The antibody Fv in this run covered a patch of loops and adjoining helices on an RNase H type-1 domain-containing protein from Actinomycetota. One part of that surface is rich in asparagine and threonine, and the other displays several lysines around a tryptophan. All structures and binding effects described here were computed, and only experiments could confirm them.

Target sequence: MSRQYVIEADGGSRGNPGPAAYGTVVRDANDGRIVAEAAGYLGETTNNVAEYNGLVTGLQIVARLDPEAHVEARLDSKLVVEQMSGRWKIKHPDMRQLALQARDAFPAHQVTYTWVPREQNKLADALVNESLDAIAVGSDGEIERLY

Starting design: VH: DVQLQESGPSLVKPSQTLSLTCSVTGDSISDFDWSWIRKFPGNRLEYMGFVDNDGYKEYNPSLKSRISITRDTSKNQYYLDLNSVTTEDTATYYCANDEIGYWGQGTLVTVSA VL: DIVLTQSPATLSVTPGNSVSLSCRASQSVSNYLHWYQQKSHESPRLLIKYASELESGIPSRFSGSGSGTDFTLSINSVETEDFGMYFCQQDEDDVPTFGGGTKLEIK

Computed backbone of the complex, before any changes:
Amino acid sequence: MSRQYVIEADGGSRGNPGPAAYGTVVRDANDGRIVAEAAGYLGETTNNVAEYNGLVTGLQIVARLDPEAHVEARLDSKLVVEQMSGRWKIKHPDMRQLALQARDAFPAHQVTYTWVPREQNKLADALVNESLDAIAVGSDGEIERLY
Amino acid sequence: DVQLQESGPSLVKPSQTLSLTCSVTGDSISDFDWSWIRKFPGNRLEYMGFVDNDGYKEYNPSLKSRISITRDTSKNQYYLDLNSVTTEDTATYYCANDEIGYWGQGTLVTVSA
Amino acid sequence: DIVLTQSPATLSVTPGNSVSLSCRASQSVSNYLHWYQQKSHESPRLLIKYASELESGIPSRFSGSGSGTDFTLSINSVETEDFGMYFCQQDEDDVPTFGGGTKLEIK
């Protein structure tokens, strides 16, 4: 019986470019239980960089949990979903680097990418904002929760 | 459906700046990469450059010192500025969406004294 | 710059016959090769992306094949609306470039 996980990934930049963070939620696909949450501050960068970092981090978490698992990666970024699915060319060198990191983090044939509307990605969005709010008050903005 | 339309002057004098607007309807410019392509007399096509959904830009090296591509997401428009034009810049200018392969109808710009 | 050479420059065909159009790259472009159709006074229309992927809404009589440096656009049973110019375009890494085009005309 192969394990399945769902990643809900997001990223955002206040100002774009501006202070940016990623957020990612990892769920057990069988029961929907959250098994991990992560967020982190990226410094000054763009929405696309932040979105990709959420994906990479989510895949790295699943790789540590079960490298043989199948993953559905859900994002509200059409660009990331289409580029990682191979339907759109990746032109920006920073996105190419992050796409390579995603490929290195988890085998491509074990991952499917699904676009979701923003209202179905609220937990990942909340993690992004939690990280940015922490930075605004002098904390390091790093969040990691394992369940 | 995405629709693109070029607008701007049809005649520009040498040494001036050629400025064009691409108006996009049917989708947000923040979702895609947007480019400028020109077709010279004799049917030769040249890719000029693009702006991505976050405002990142890359230009054809042959034009890099003269070209600027910018956007205004509030108007859903993106722009071409080509400085110091010569008669060799006479062409039909197209705006395009690279991912879907949709092009505007094109606008002929003649550079003549 | 990657040079794309299209052949033949002009292809005359009677409707109902099948044709193949060639595009050769000066170096490998992997599968980052796309085909466009442009009729007189119209904008280019994407037919095939990534060498062989038929664009949504394009008739199935169009198909693409090849990889690396040699690419072919095939039109099975040419129809009267197919006459016009055909361009290949690469966007593998650097500046995208276009072929010089093949004119498909009625024989």
């Amino acid at each position: 019986m192969s394990r399945q996980y769902v990643i809900e990934a997001d990223g955002g930049s206040r100002g774009n470019p501006g202070p940016a963070a990623y957020g990612t939620v990892v769920r057990d696909a069988n029961d929907g239980r959250i098994v991990a949450e992560a967020a982190g501050y990226l410094g000054e960068t763009t929405n696309n960089v932040a979105e990709y970092n959420g994906l990479v981090t989510g895949l790295q978490i699943v790789a540590r949990l079960d490298p043989e698992a199948h993953v559905e990666a859900r994002l509200d970024s059409k660009l990331v979903v289409e580029q990682m699915s191979g339907r759109w060319k990746i032109k920006h060198p920073d996105m190419r680097q992050l796409a390579l990191q995603a490929r290195d983090a988890f085998p491509a044939h074990q991952v499917t990418y699904t676009w979701v509307p923003r209202e179905q990605n609220k937990l990942a969005d909340a993690l992004v904002n939690e990280s940015l709010d922490a930075i605004a008050v002098g904390s390091d903005g790093e969040i990691e929760r394992l369940y | 459906d995405v629709q693109l339309q070029e607008s701007g002057p049809s005649l520009v004098k040498p040494s001036q700046t050629l400025s064009l607007t691409c108006s996009v309807t049917g989708d947000s410019i923040s979702d895609f990469d947007w480019s400028w392509i020109r077709k010279f007399p004799g049917n030769r096509l040249e890719y000029m450059g693009f702006v991505d959904n976050d405002g990142y830009k890359e230009y054809n090296p042959s034009l890099k010192s003269r070209i600027s591509i910018t956007r205004d997401t509030s108007k859903n428009q993106y722009y071409l500025d080509l400085n110091s034009v010569t008669t060799e810049d006479t062409a039909t200018y197209y705006c395009a969406n690279d991912e879907i392969g949709y092009w505007g109808q094109g606008t002929l710009v003649t550079v003549s004294a | 710059d990657i040079v794309l050479t299209q052949s033949p420059a002009t292809l005359s065909v009677t409707p109902g016959n099948s044709v193949s159009l060639s595009c050769r790259a000066s170096q490998s472009v992997s599968n980052y090769l796309h085909w466009y159709q442009q009729k007189s006074h119209e904008s280019p229309r994407l037919l095939i992306k990534y060498a062989s992927e038929l664009e949504s809404g394009i008739p199935s009589r169009f198909s693409g094949s090849g990889s690396g440096t040699d690419f072919t656009l095939s039109i099975n049973s040419v129809e009267t609306e197919d006459f016009g110019m055909y361009f290949c375009q690469q966007d593998e890494d650097d500046v995208p470039t276009f072929g010089g085009g093949t004119k498909l005309e009625i024989k």

Antibody residues carry H: or L: for the heavy or light chain, target residues have no prefix, and numbering is sequential along each chain. At the start, H:D33 and H:D98 formed salt bridges with K91, CDR-H2 hydrogen-bonded to N16, T46 and N48, and the backbone of CDR-L3 held K89.

The first mutant, L:D94N, changed a CDR-L3 aspartate that had no steady partner on the target. It scored above the starting design and was kept. The asparagine hydrogen-bonded to K89 and to the backbone of K91, and lay against K91. The L:D93 backbone also bonded to K89, while H:D33 lost its packing with K91. An amide can donate hydrogen bonds where a carboxylate cannot, which probably suited the nearby target backbone.

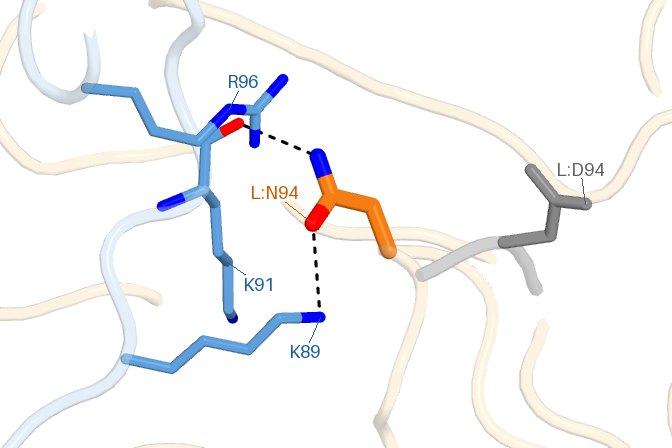
L:D94N with the old binder laid onto the new pose, showing the old side chain in gray, the new one in orange, and target K89, K91 and R96 in blue. In every panel, a dashed line is a polar contact in that particular model; the text counts only contacts that most of the models share.

L:Y50S replaced a CDR-L2 tyrosine that hydrogen-bonded to the backbone of R87. The change was predicted to be tolerated, scoring about level with the best design so far, and was not adopted. Serine made no lasting contact, so the bond to R87 seemed to contribute little.

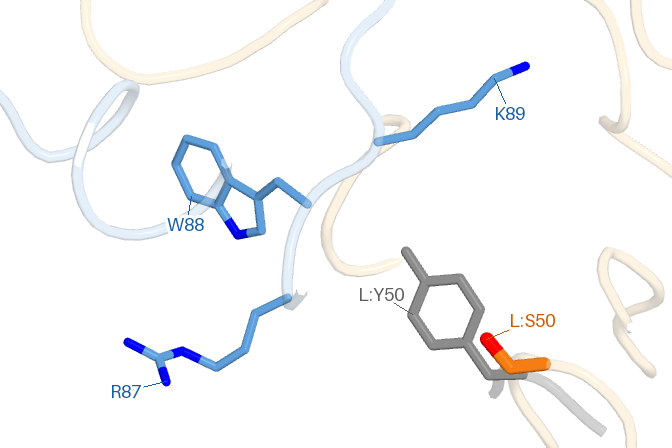
L:Y50S beside target R87, W88 and K89.

H:D54T altered the CDR-H2 aspartate that hydrogen-bonded to N16, T46 and N48, including the N48 backbone. The result was a large predicted loss, and the aspartate stayed. The mutant could not be placed reliably on the target, leaving its contacts unknown. A neutral, branched threonine presumably could not reproduce the carboxylate's network.

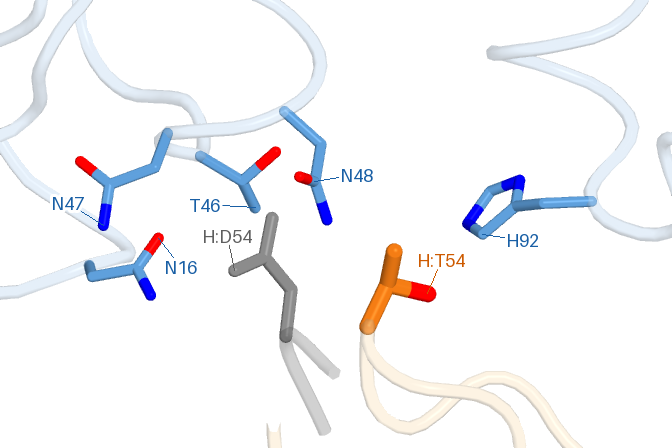
H:D54T with target N16, T46, N47, N48 and H92.

H:G55D+H:E99N changed a CDR-H2 glycine with no stable contact and a CDR-H3 glutamate that rested against W88. This mutant was a better predicted binder, and both changes were carried forward. H:D55 found no steady partner, H:N99 stayed against W88, and H:D33 regained its packing with K91. A shorter, neutral side chain may have suited the tryptophan, but neither change was tested alone, so the credit could not be divided.

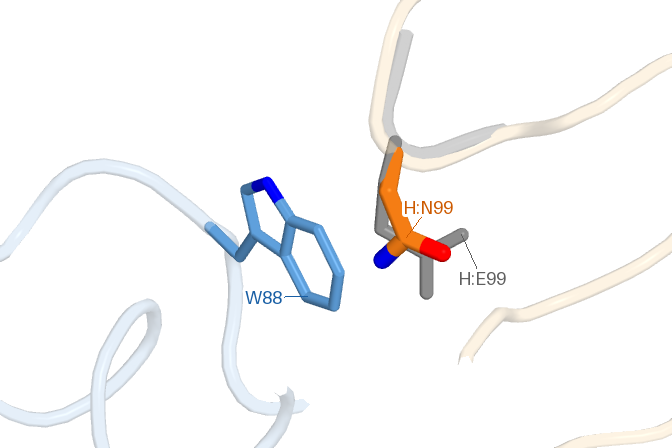
The H:E99N change next to target W88.

H:D33E lengthened the CDR-H1 acid that lay against K91 and formed a salt bridge with it. The change was predicted to strengthen binding and joined the best design so far. Glutamate made the same kinds of contact, so the contacts alone did not explain the gain. Its extra methylene may have let the carboxylate meet the lysine with less strain.

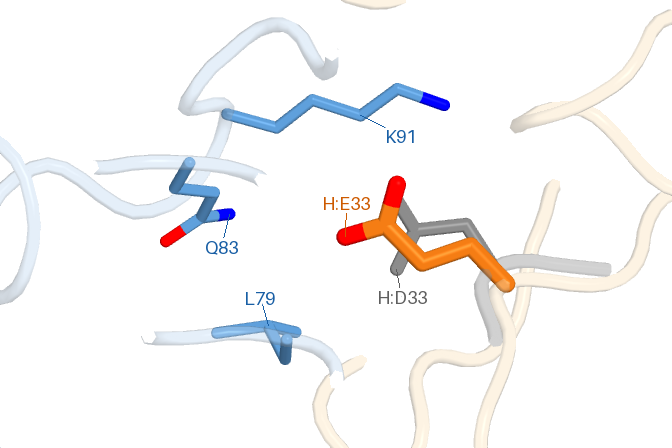
H:D33E with target L79, Q83 and K91.

H:N99D put an acid in place of the CDR-H3 asparagine lying against W88. It scored below the best design so far and was dropped. Aspartate still touched W88, but packing was lost between H:F32 and K78 and between H:E33 and K91, as was the L:N94 bond to K89. Since the two side chains are nearly the same shape, the added charge or the missing amide donor was the likely cause.

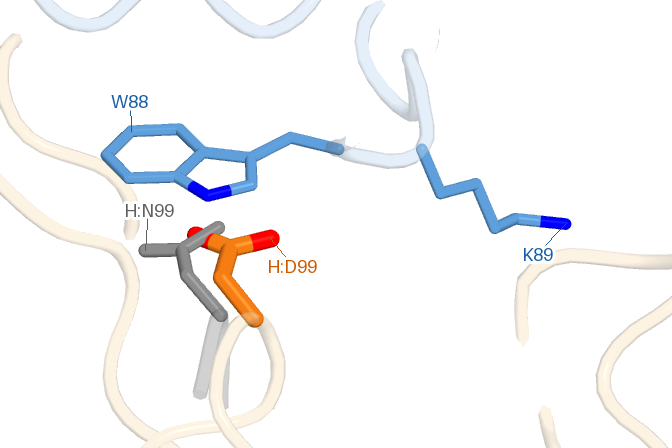
H:N99D beside target W88 and K89.

H:Y56D+L:N94D replaced the CDR-H2 tyrosine that leaned on H92 and the CDR-L3 asparagine that bonded to K89 and K91. The pair was predicted to be very damaging and was discarded. The pose shifted, with H:D56 only grazing H92 and L:D94 disengaged. H:D27 gained a salt bridge to K78, but H:E33 lost its own to K91. Undoing the earlier gain at L:94 probably contributed, though the tyrosine's share could not be separated.

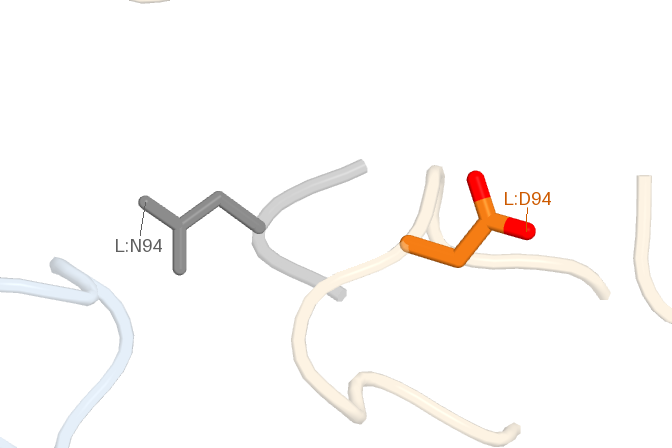
The L:N94D change, with the old binder laid onto the new pose.

H:F50L exchanged a CDR-H2 phenylalanine that sat against K91. It was a poorer predicted binder, so the ring was retained. Leucine still reached K91, and L:Y50 bonded to the R87 backbone, but H:E33 lost its packing and L:N94 its hydrogen bonds. The flat aromatic face may have held the lysine in position for its other partners.

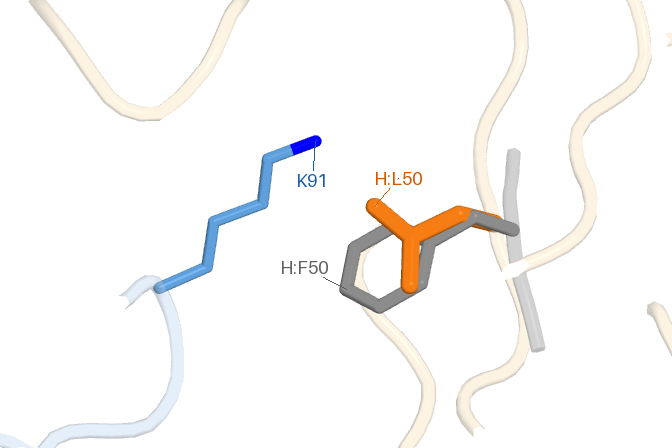
H:F50L next to target K91.

H:N99Y placed an aromatic ring where the CDR-H3 asparagine met W88. It was predicted to weaken binding and was not kept. Tyrosine preserved the W88 contact and added a hydrogen bond to the K89 backbone, while L:Y50 gained one to the R87 backbone. These contacts did not account for the loss, although fitting in the larger side chain may have carried a cost.

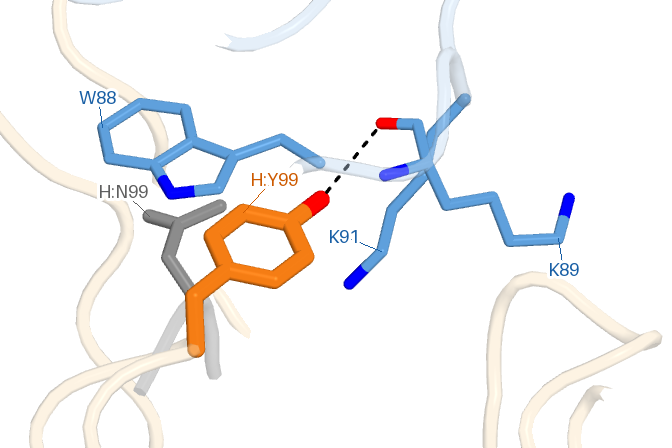
H:N99Y with target W88, K89 and K91.

H:N53I changed a CDR-H2 asparagine that hydrogen-bonded to N48 and nestled against L79. It scored far below the best design so far and was set aside. Isoleucine touched both residues but could not make the hydrogen bond. H:D54 also lost its bond to N16, and H:E33 its salt bridge and packing with K91. The amide therefore seemed to help align the heavy chain across both parts of the site.

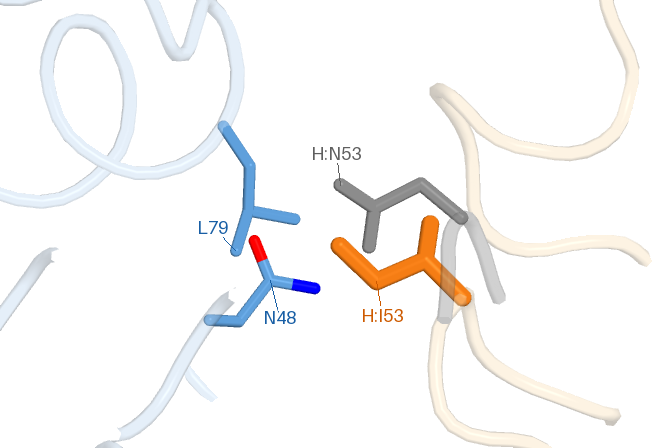
H:N53I beside target N48 and L79.

L:E92Q neutralized a CDR-L3 glutamate whose backbone bonded to K89. Predicted binding was essentially unchanged, and the glutamate remained. Glutamine kept that bond, and L:Y50 picked up the R87 backbone. Because the contact ran through the main chain, the side chain's charge probably mattered little.

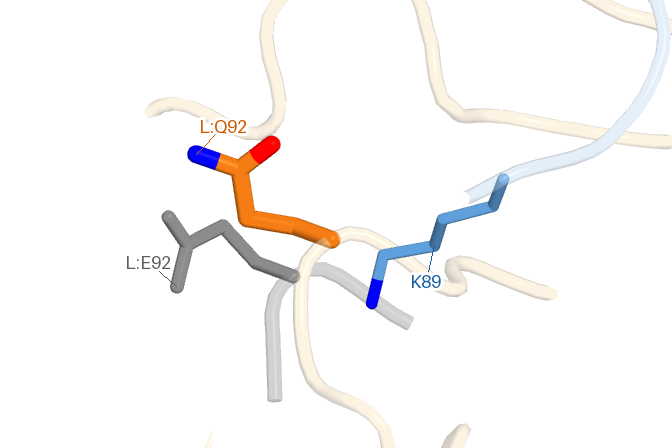
L:E92Q next to target K89.

L:D91L replaced the neighboring aspartate, which also bonded to K89 through its backbone. This gave a predicted loss and was not carried forward. Leucine scarcely reached K89, and L:N94 lost its bond to that lysine, although L:Y50 gained contact with R87. The aspartate may have supported the loop shape that presented the backbone to K89.

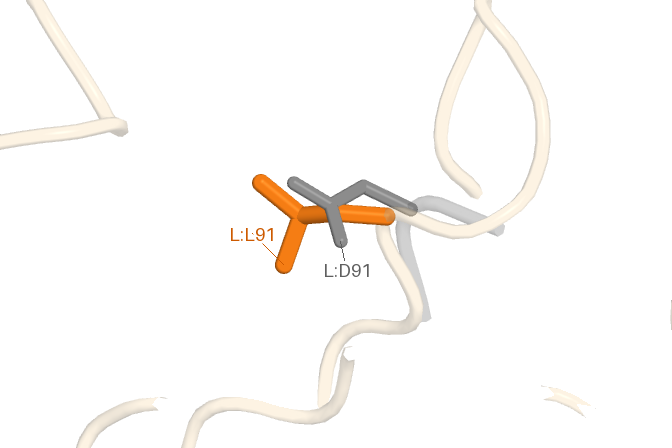
L:D91L, with the old binder laid onto the new pose.

H:D54N swapped acid for amide at the CDR-H2 position that by then bonded to N16, T46 and N48 and to the backbones of N47 and N48. The mutant was a poorer predicted binder and was dropped. Asparagine kept only the contacts with N48. N47 and N48 lie at the start of a helix, where exposed backbone NH groups tend to favor a negative charge, which may be why matching the shape was not enough.

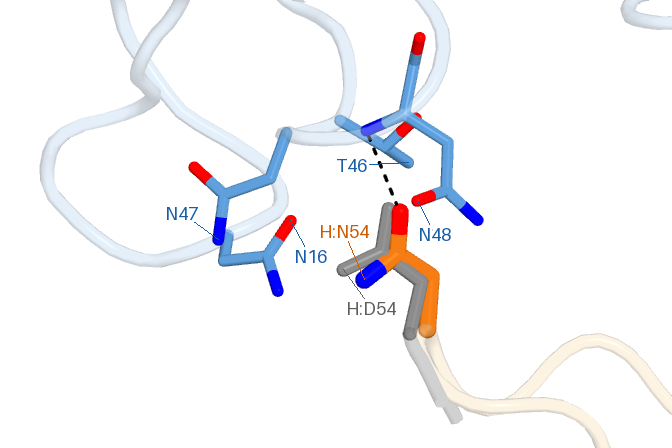
H:D54N with target N16, T46, N47 and N48.

H:N99L substituted a hydrophobic residue of similar size for the CDR-H3 asparagine against W88. It was predicted to weaken binding greatly, and the asparagine stayed. Leucine left W88 and merely brushed K89 and K91, while H:F32 lost K78 and L:N94 lost its bond to K89. Taken with the aspartate and tyrosine results, this suggested a preference for a compact, neutral, polar side chain.

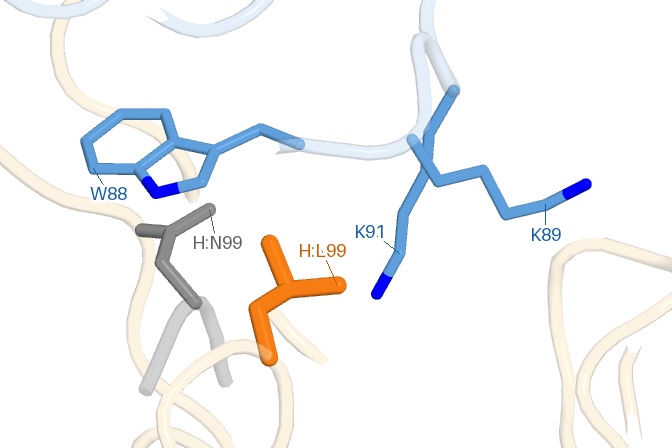
H:N99L with target W88, K89 and K91.

H:D54Q put a longer amide in place of the aspartate that engaged N16 and the stretch from T46 to N48. It scored far below the best design so far and was not adopted. Glutamine retained only a hydrogen bond to N16 and some packing with N48, while H:Y56 gained contact with P93. Together, the substitutions here implied that both the charge and the geometry of aspartate mattered.

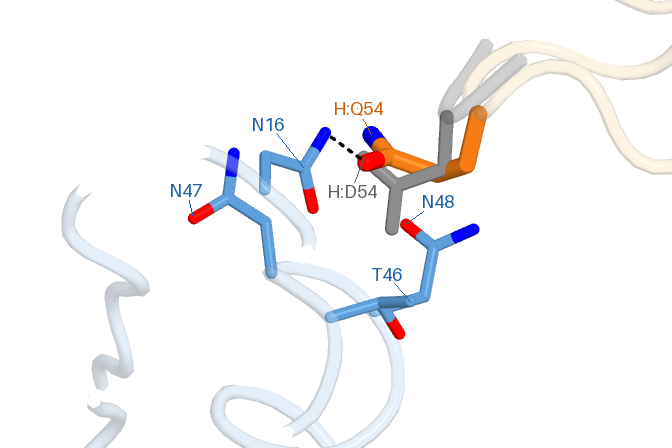
H:D54Q with target N16, T46, N47 and N48.

H:D31N+H:E33D changed a CDR-H1 aspartate that lightly touched K78 and W88, and shortened the glutamate paired with K91. The combination was predicted to be damaging and was discarded. H:N31 made only glancing contacts with K78, L79 and W88, and H:D33 kept the salt bridge and packing, so the contacts offered no clear explanation. The loss agreed with the earlier preference for glutamate at H:33, but H:D31N could also have contributed.

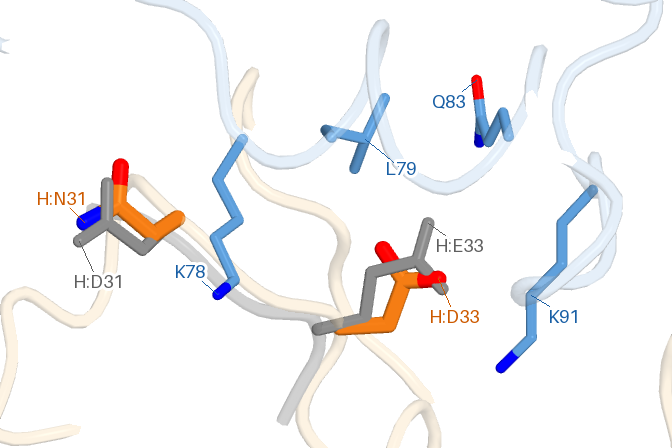
H:D31N+H:E33D with target K78, L79, Q83 and K91.

The best design overall carried H:D33E+H:G55D+H:E99N+L:D94N. It was a far better predicted binder than the starting design, and its interface was modelled with confidence.

Final design: VH: DVQLQESGPSLVKPSQTLSLTCSVTGDSISDFEWSWIRKFPGNRLEYMGFVDNDDYKEYNPSLKSRISITRDTSKNQYYLDLNSVTTEDTATYYCANDNIGYWGQGTLVTVSA VL: DIVLTQSPATLSVTPGNSVSLSCRASQSVSNYLHWYQQKSHESPRLLIKYASELESGIPSRFSGSGSGTDFTLSINSVETEDFGMYFCQQDEDNVPTFGGGTKLEIK

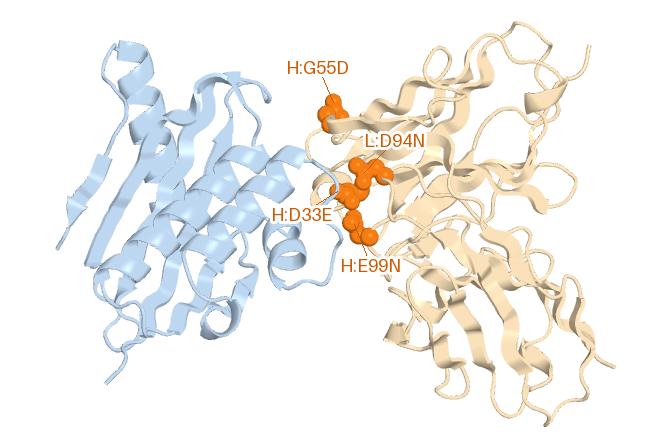
The whole final complex, with the target in pale blue, the binder in pale orange, and the side chains that differ from the start as orange spheres.

On this target, the predictions favored a binder that surrounded K91 while holding the polar patch around N48. K91 was best served by acids at H:33 and H:98, preferably glutamate at H:33, with a phenylalanine at H:50 and an asparagine at L:94 to bond to its backbone. The polar patch called for aspartate at H:54 and asparagine at H:53. K89 was held by L:N94 and the backbone from L:91 to L:93, with aspartate preferred over leucine at L:91. H:F32 and a small neutral amide at H:99 covered W88, and H:Y56 covered H92, while L:50 and L:92 each tolerated the change tried there.

The predictions disfavored hydrophobic replacements at H:53, H:99 and L:91, and every substitute tried for H:D54. They also disfavored aspartate at L:94 and H:99, so even on this lysine-rich surface, negative charge appeared most useful where it had a well-placed partner.